Side-chain swaps in a minibinder against an L,D-TPase domain

The target is an L,D-TPase catalytic domain-containing protein from Pseudomonadota.

Target sequence: MLRIIGTLAALIALTGCASKFKTYNGPEVTRVILVKQERALHLMHKGVPLKSYDVGLGFAPNGHKEKEGDGRTPEGEYKIDRRNPDSEFHLSIGISYPNEKDIERAEEEGHDPGGDIFIHGRPWKYRKGGRDWTAGCIAVTNREIEEIYAMVRNETPITIIP

Starting binder sequence: MSPEELLALLGESEDTATRGFLILRRAMLELGYSEAEREEIMGEYYSAVMRAEAAVDNGEEPVEDLQAKFRRAFALLYERIKRSR

Structure prediction before any mutation:
Amino acid sequence: MLRIIGTLAALIALTGCASKFKTYNGPEVTRVILVKQERALHLMHKGVPLKSYDVGLGFAPNGHKEKEGDGRTPEGEYKIDRRNPDSEFHLSIGISYPNEKDIERAEEEGHDPGGDIFIHGRPWKYRKGGRDWTAGCIAVTNREIEEIYAMVRNETPITIIP
Amino acid sequence: MSPEELLALLGESEDTATRGFLILRRAMLELGYSEAEREEIMGEYYSAVMRAEAAVDNGEEPVEDLQAKFRRAFALLYERIKRSR
Repeated sequence: MLRIIGTLAALIALTGCASKFKTYNGPEVTRVILVKQERALHLMHKGVPLKSYDVGLGFAPNGHKEKEGDGRTPEGEYKIDRRNPDSEFHLSIGISYPNEKDIERAEEEGHDPGGDIFIHGRPWKYRKGGRDWTAGCIAVTNREIEEIYAMVRNETPITIIP
Repeated sequence: MSPEELLALLGESEDTATRGFLILRRAMLELGYSEAEREEIMGEYYSAVMRAEAAVDNGEEPVEDLQAKFRRAFALLYERIKRSR
């Protein structure tokens, strides 16, 4: 006699454990919120967080990113606009920095605003965490980016609060 | 500052539930609440938010009442965390 409970548990485990690409069937993530002061990233469904993560920021974490190389993590309103399943940091999703305001400000000040701001996993050196080691990206653990990658779609708004 | 004044500074958008969450979390972190203590209090907040949203989604309550319900849930819990410390 086949055990239904054991069979179901095995199927779920194989789906979750066999691949870095997880399946997510829960409530939609309607927005992402990063609170830089708290190093907290929240995946929201309406007014309730579904998941929260402790993150690392850019190596100069105070203030809004103004130019390429400044080590700052952006602040303001953006959206998730890219996905990289082959990231050197396990998985990554991209943030729409620079927006139109960022570009205008950088041009007025004579700077390249930079770009390529992602939420991504960690290299082995930083696997246990650590604060503020990136060039401006938002770092989580490899297990955490697997969840985020599965839960968050392109066009999802992200608010980055100082 | 009163809870109502704090939420007013953050605006009266449809984001009131989110702003309440952020303010409650910030206040508890600053007051030294443990993760377990924060989860208990936030669980009450989330339950109130989800019940209000479900009631609107089910047609049981008008959408106009939603923001007031969020503010009330926030205010009660904000006062509790301040008094408990």

All structures and binding effects described here are computed predictions, and none has been measured.

1. Q: Do the binder swaps R25E and R26K tend to improve or spoil binding? A: They are predicted to spoil it badly, so the starting design remains the current lead. In its first helix, Arg25 and Arg26 both form salt bridges with target Glu38; Arg25 also rests against target His42, and Arg26 hydrogen-bonds to target Gln37. The variant has no reliable pose. Repulsion between the new Glu25 and target Glu38 is a plausible cause, though the swaps cannot be separated.

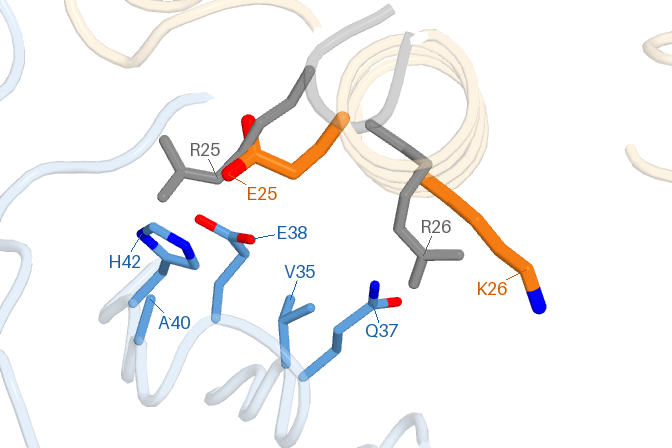
R25E and R26K near target Gln37, Glu38 and His42, with old side chains in gray, new ones in orange and target residues in blue. The close-ups each come from a single predicted structure, whose polar contacts are dashed; a bond that most other predictions lack is treated as absent in the text.

2. Q: What do M50R and E53W do to the binder's affinity? A: They raise predicted affinity greatly, and this variant becomes the current lead. In the second helix, Met50 only grazes target Val48, whereas Arg50 packs against it. Binder Glu53 brushes target Lys46 and Gly47, whereas Trp53 lies against Lys46 and hydrogen-bonds to its backbone. Binder Thr18 also gains contact with target Ile33. The pair probably fits this target loop more snugly, with tryptophan offering both a broad face and a hydrogen-bond donor.

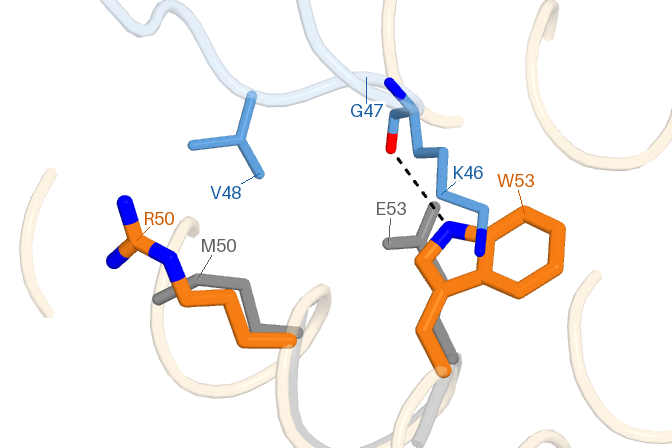
M50R and E53W beside target Lys46, Gly47 and Val48.

3. Q: If the binder carried F21L and R26N, would it bind more strongly? A: No, predicted binding weakens sharply. In the first helix, Phe21 nestles against target His42, Met44 and Pro49, but the smaller Leu21 only skims Met44. Binder Asn26 keeps neither of arginine's polar links. The pose shifts, bringing binder Leu22 and Arg25 onto target Ile161. Losing aromatic packing and a charge pair together may leave the helix poorly anchored.

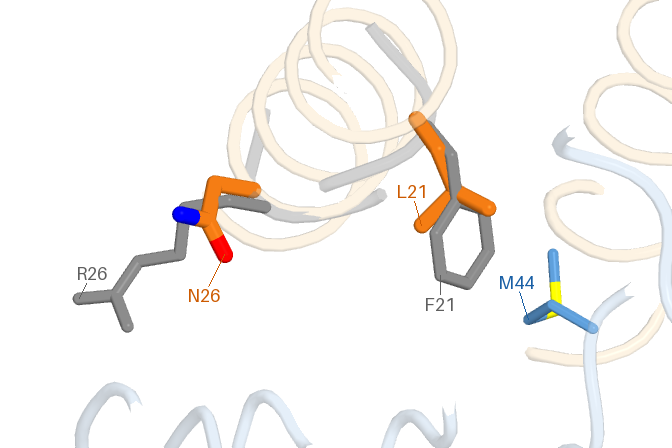
F21L and R26N with target Met44, the old binder laid onto the new pose.

4. Q: Would you keep or drop a variant with A17M and R26E? A: Drop it; modelled binding suffers. Binder Ala17 sits against target Gly47, while Met17 meets target Ile33 in a different pose. Binder Glu26 finds no lasting partner. The longer methionine may not fit where alanine does, and an acid seems ill suited to facing target Glu38.

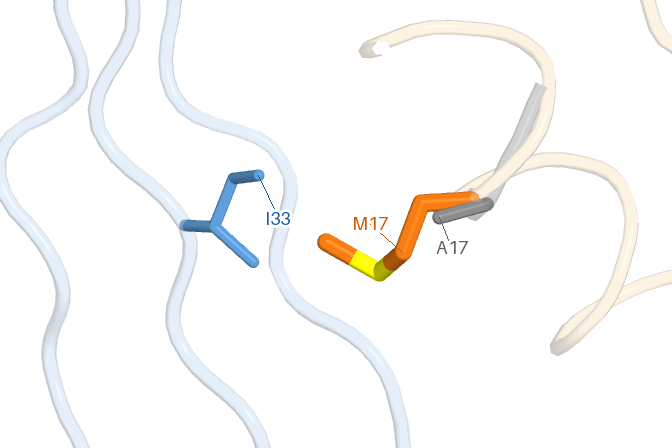
A17M with target Ile33, the old binder superimposed on the new pose.

5. Q: Rank the T18F and L22P variant against the current lead: which binds more strongly? A: The current lead, by a wide predicted margin. Its Thr18 and Leu22 both contact Ile33 on a target strand. The variant docks differently, with Phe18 reaching target Ile33, Met44 and Ile161, and Pro22 out of steady contact. Proline lacks the backbone NH that a helix uses for hydrogen bonding, so it may distort the first helix, though the bulky Phe18 could share the blame.

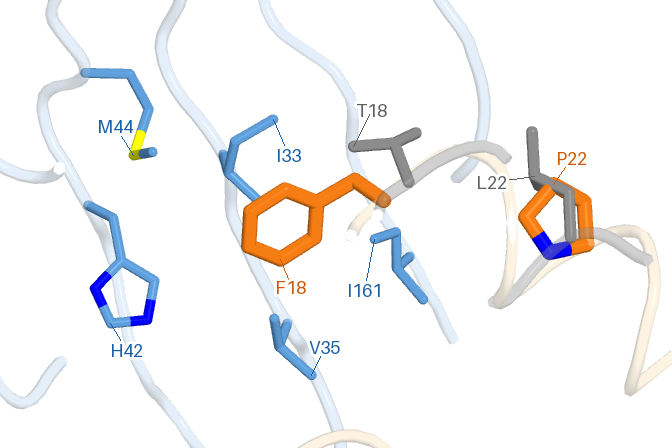
T18F and L22P near target Ile33, Met44 and Ile161, the old binder laid onto the new pose.

6. Q: Can you tell me whether R50L with W53F tends to improve or spoil binding? A: It is predicted to spoil it severely. Binder Arg50 and Trp53 hold target Val48 and Lys46, and with both replaced the binder cannot be placed with confidence. Both newcomers are hydrophobic, but phenylalanine's ring cannot donate a hydrogen bond. Greasy surface alone is apparently not enough here.

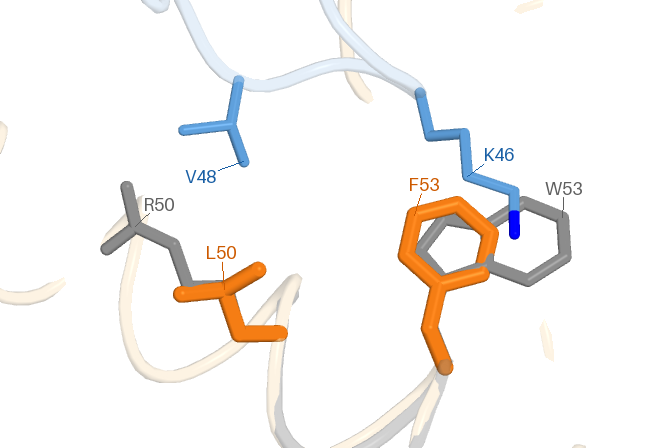
R50L and W53F near target Lys46 and Val48, the variant laid onto the earlier design's pose.

7. Q: What happens to affinity with R26D and R50V? A: Computed affinity falls steeply. In the current lead, Arg26 engages target Gln37 and Glu38, and Arg50 leans on target Val48; the variant settles into no dependable pose. Aspartate may repel Glu38, while valine is short and a poor helix former, so both helices could be losing their hold at once.

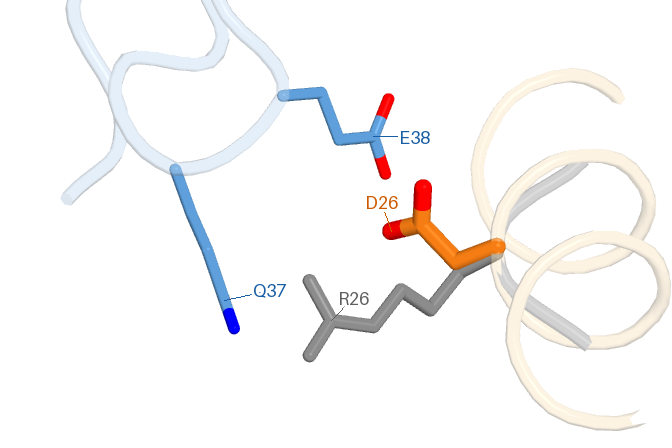
R26D near target Gln37 and Glu38, the variant superimposed on the earlier design's pose.

8. Q: Would binding get stronger with F21W and V49T? A: No, it is expected to weaken. Binder Trp21 keeps phenylalanine's contacts with target His42 and Met44 but trades Pro49 for Ile33. Binder Thr49, like valine, still touches target Val48. Nearby packing rearranges, with binder Ala17 leaving target Gly47 and binder Leu22 moving from target Ile33 to Ile161. The larger ring may crowd its neighbours, or threonine's hydroxyl may suit a nonpolar contact less well.

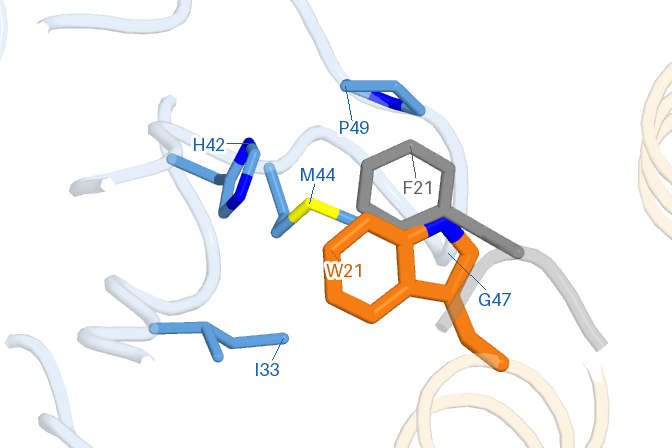
F21W among target Ile33, His42, Met44, Gly47 and Pro49.

9. Q: Would you keep E14R with R26K, or drop it? A: Either way; predicted binding hardly shifts, and the current lead stays. Binder position 14 has no stable contact before or after, and Lys26 gives up arginine's links to target Gln37 and Glu38. Those links therefore seem dispensable in this setting. Retaining the positive charge may help, as may new packing by binder Pro3, Leu6 and Leu10 on target Pro162, Gly76 and Arg31, respectively.

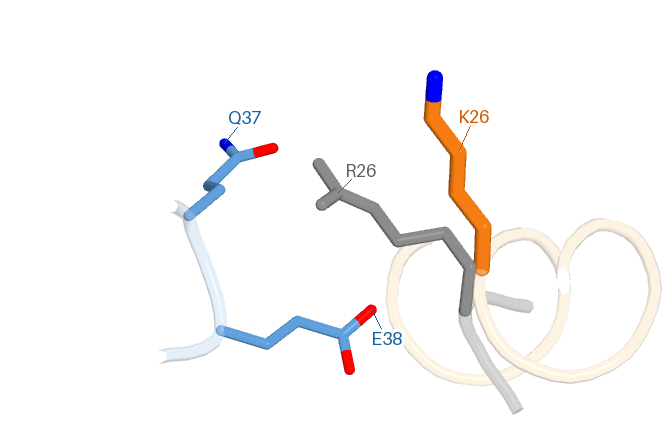
R26K beside target Gln37 and Glu38.

10. Q: Which binds more strongly, the current lead or a variant with E14D and L22F? A: The current lead is modelled as far stronger. Neither acid at binder position 14 holds on to the target. Binder Phe22 keeps leucine's contact with target Ile33 and adds Val35 and His42, while binder Arg25 comes away from His42. Crowding is possible, but the contacts do not explain so large a loss.

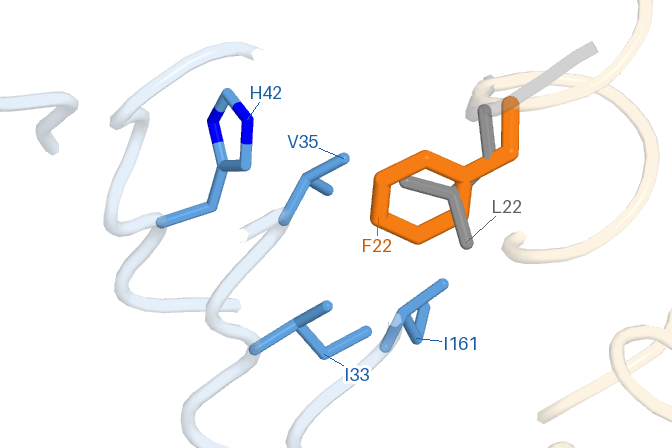
L22F among target Ile33, Val35, His42 and Ile161.

11. Q: Do E14Y and R26E together tend to help or harm binding? A: They do great harm to predicted binding. Unlike the glutamate it replaces, binder Tyr14 lies against target Thr30 and Lys46. However, binder Glu26 loses the links to target Gln37 and Glu38, and binder Arg25 slips off target His42. As before, an acid near target Glu38 is the likely liability.

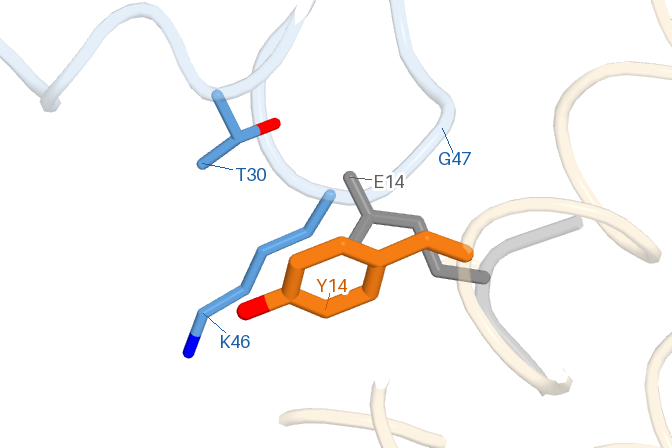
E14Y beside target Thr30, Lys46 and Gly47.

12. Q: What do Y46L and V49E do to affinity? A: They are predicted to lower it greatly. In the second helix, Tyr46 covers target Val48 and Pro49, and Val49 also presses on that valine. Binder Leu46 reaches only the proline, while Glu49 merely grazes target Gly47 and Val48. The pair probably uncovers a hydrophobic patch while putting a charge beside it.

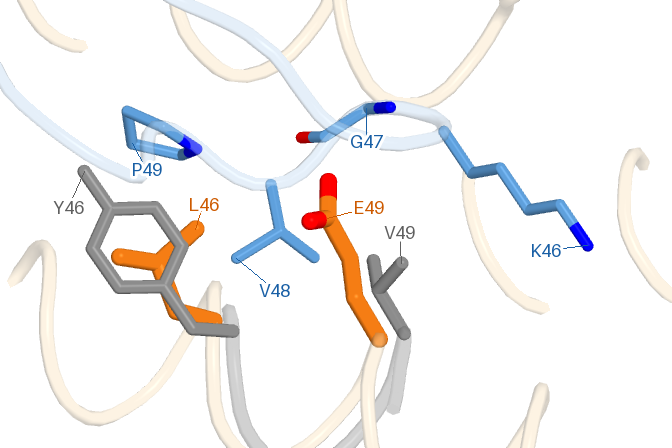
Y46L and V49E facing target Lys46, Gly47, Val48 and Pro49.

13. Q: If the binder carried E12D and Y46H, would binding strengthen? A: No, computed binding stays about the same, and neither swap is carried forward. Binder position 12 makes no persistent contact with either acid. Binder His46 covers target Val48 and Pro49 as tyrosine does, which suggests that a smaller, more polar ring can do the same job.

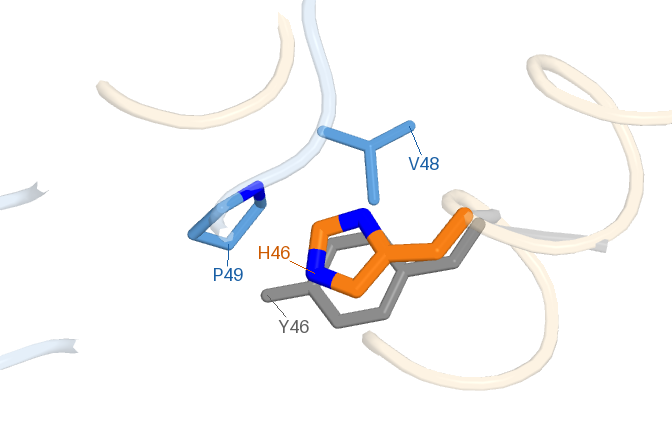
Y46H beside target Val48 and Pro49.

14. Q: Is a variant with E14R and L29M one to keep or drop? A: Either would do; predicted binding holds steady, so the current lead stands. Binder Arg14 again has no regular partner, and Met29 takes over leucine's packing against target Glu38, as might be expected of a similarly sized nonpolar side chain. Binder Met1 gains a backbone hydrogen bond to target Gln37, while binder Arg25 loses touch with target His42.

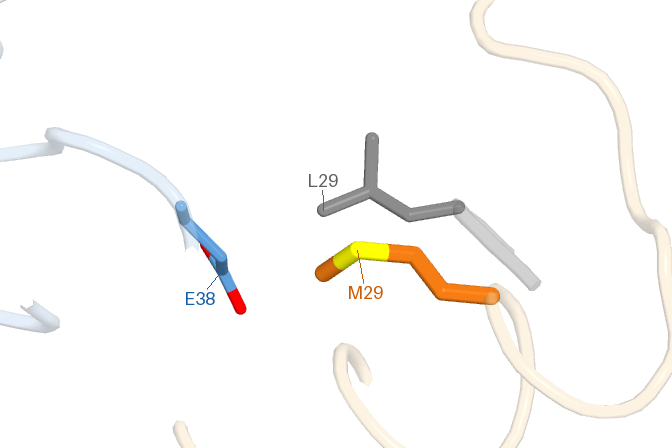
L29M beside target Glu38.

15. Q: How does A36E with W53M rank against the current lead? A: The current lead is predicted to bind more strongly. Binder position 36 is out of steady contact in both. Met53 still lies against target Lys46 but lacks tryptophan's hydrogen bond to the backbone. That loss may account for the decline, although binder Glu14 also comes near the like-charged target Glu77.

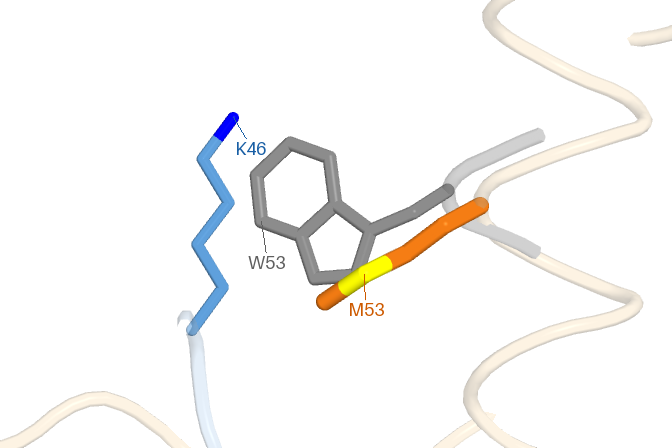
W53M beside target Lys46.

16. Q: Would you say R25Q with L29M improves or spoils binding? A: It spoils modelled binding badly. Binder Gln25 loses arginine's salt bridge to target Glu38 and its contact with His42. The pose shifts, binder Met29 touches target Val35 as well as Glu38, and binder Arg26 loses both polar links. Since L29M is tolerated in variant 14, removing Arg25 is the likelier cause.

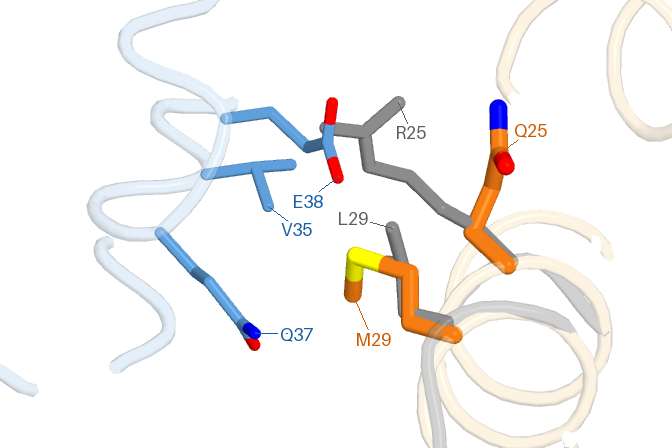
R25Q and L29M near target Val35, Gln37 and Glu38, the old binder laid onto the new pose.

17. Q: What is the effect of Y46S and A48V on affinity? A: Predicted affinity rises, and this variant becomes the current lead. Binder Ser46 keeps tyrosine's contact with target Val48 but gives up Pro49. The binder's own position 48 has no sustained target contact as alanine or valine. These contacts do not explain the gain, and neither swap can be credited alone.

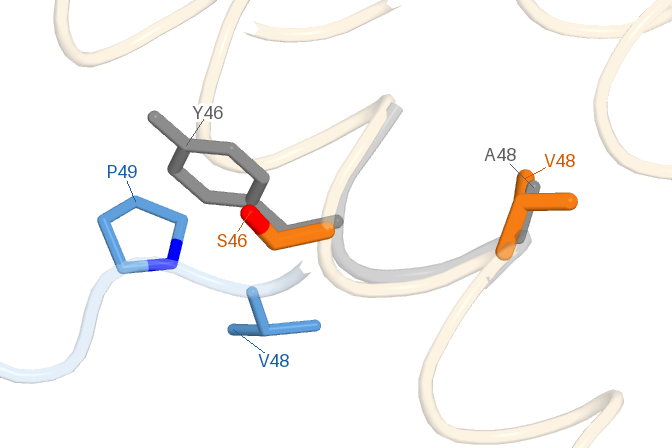
Binder swaps Y46S and A48V, with target Val48 and Pro49.

18. Q: Would R26Y and L29R make binding stronger? A: No, it is predicted to become much weaker. Binder Tyr26 only brushes target Gln37 and Glu38, where arginine bonds to both. Binder Arg29 rests on Glu38 as leucine does, without supplying a replacement salt bridge. Further along the helix, Glu14 leaves target Thr30 and Lys46 and nears Glu77, and binder Asp15 loses a salt bridge to target Arg31. The cost probably reflects polar links lost at both ends of the site.

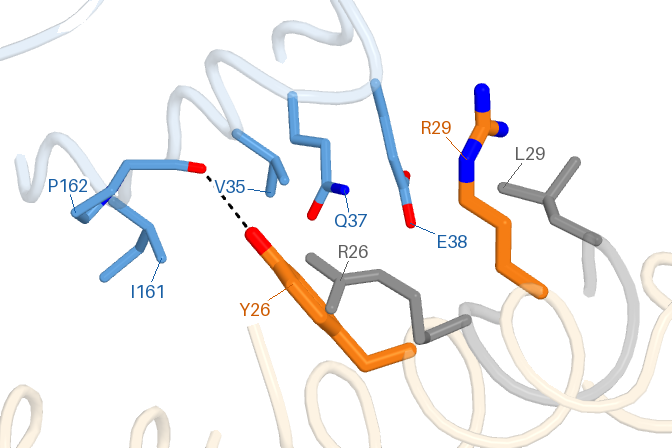
R26Y and L29R with target Val35, Gln37, Glu38, Ile161 and Pro162.

The best design overall is variant 17, which carries Y46S, A48V, M50R and E53W. It is predicted to bind far better than the starting design, with a confidently modelled interface.

Final binder sequence: MSPEELLALLGESEDTATRGFLILRRAMLELGYSEAEREEIMGEYSSVVRRAWAAVDNGEEPVEDLQAKFRRAFALLYERIKRSR

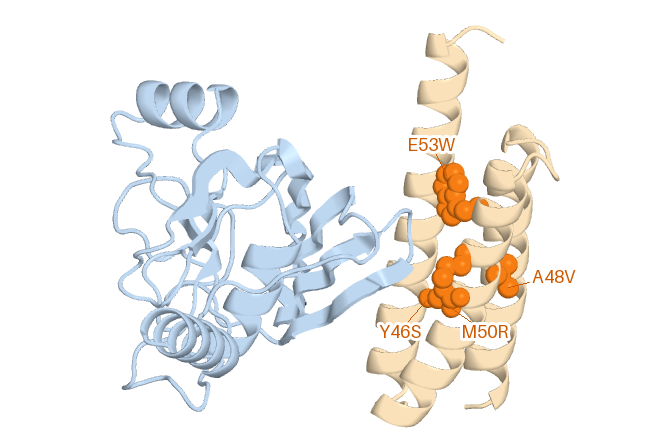
The whole final complex, with the target in pale blue, the binder in pale orange and side chains that differ from the start as orange spheres.

So what does this target want from a binder? On the first helix, the predictions favor positive charge facing target Glu38. Binder Arg25 appears especially important, and Arg26 also reaches target Gln37, although lysine at 26 is tolerated in one pairing. They favor binder Phe21 against target His42, Met44 and Pro49, flanked by modest side chains: Ala17 at target Gly47, and Thr18 and Leu22 at target Ile33. Leucine or methionine serves at binder position 29. In the final model, binder Glu14 and Asp15 add polar links to target Thr30 and Arg31.

On the second helix, the predictions favor Trp53, which packs against target Lys46 and bonds to its backbone while binder Asp57 pairs with its charge. Binder Arg50 arrives with Trp53 but is not among the final contacts, so its own contribution is uncertain. Target Val48 is best kept covered, here by binder Val49 and Ser46, and position 46 needs no aromatic ring.

Because the swaps come in pairs, the warnings are inferences. The predictions disfavor acids at binder positions 25, 26 and 49, proline within the first helix, larger aromatics at 18, 21 and 22, and replacements for Trp53 that give up its hydrogen bond. Touching more of the target does not by itself bring stronger predicted binding.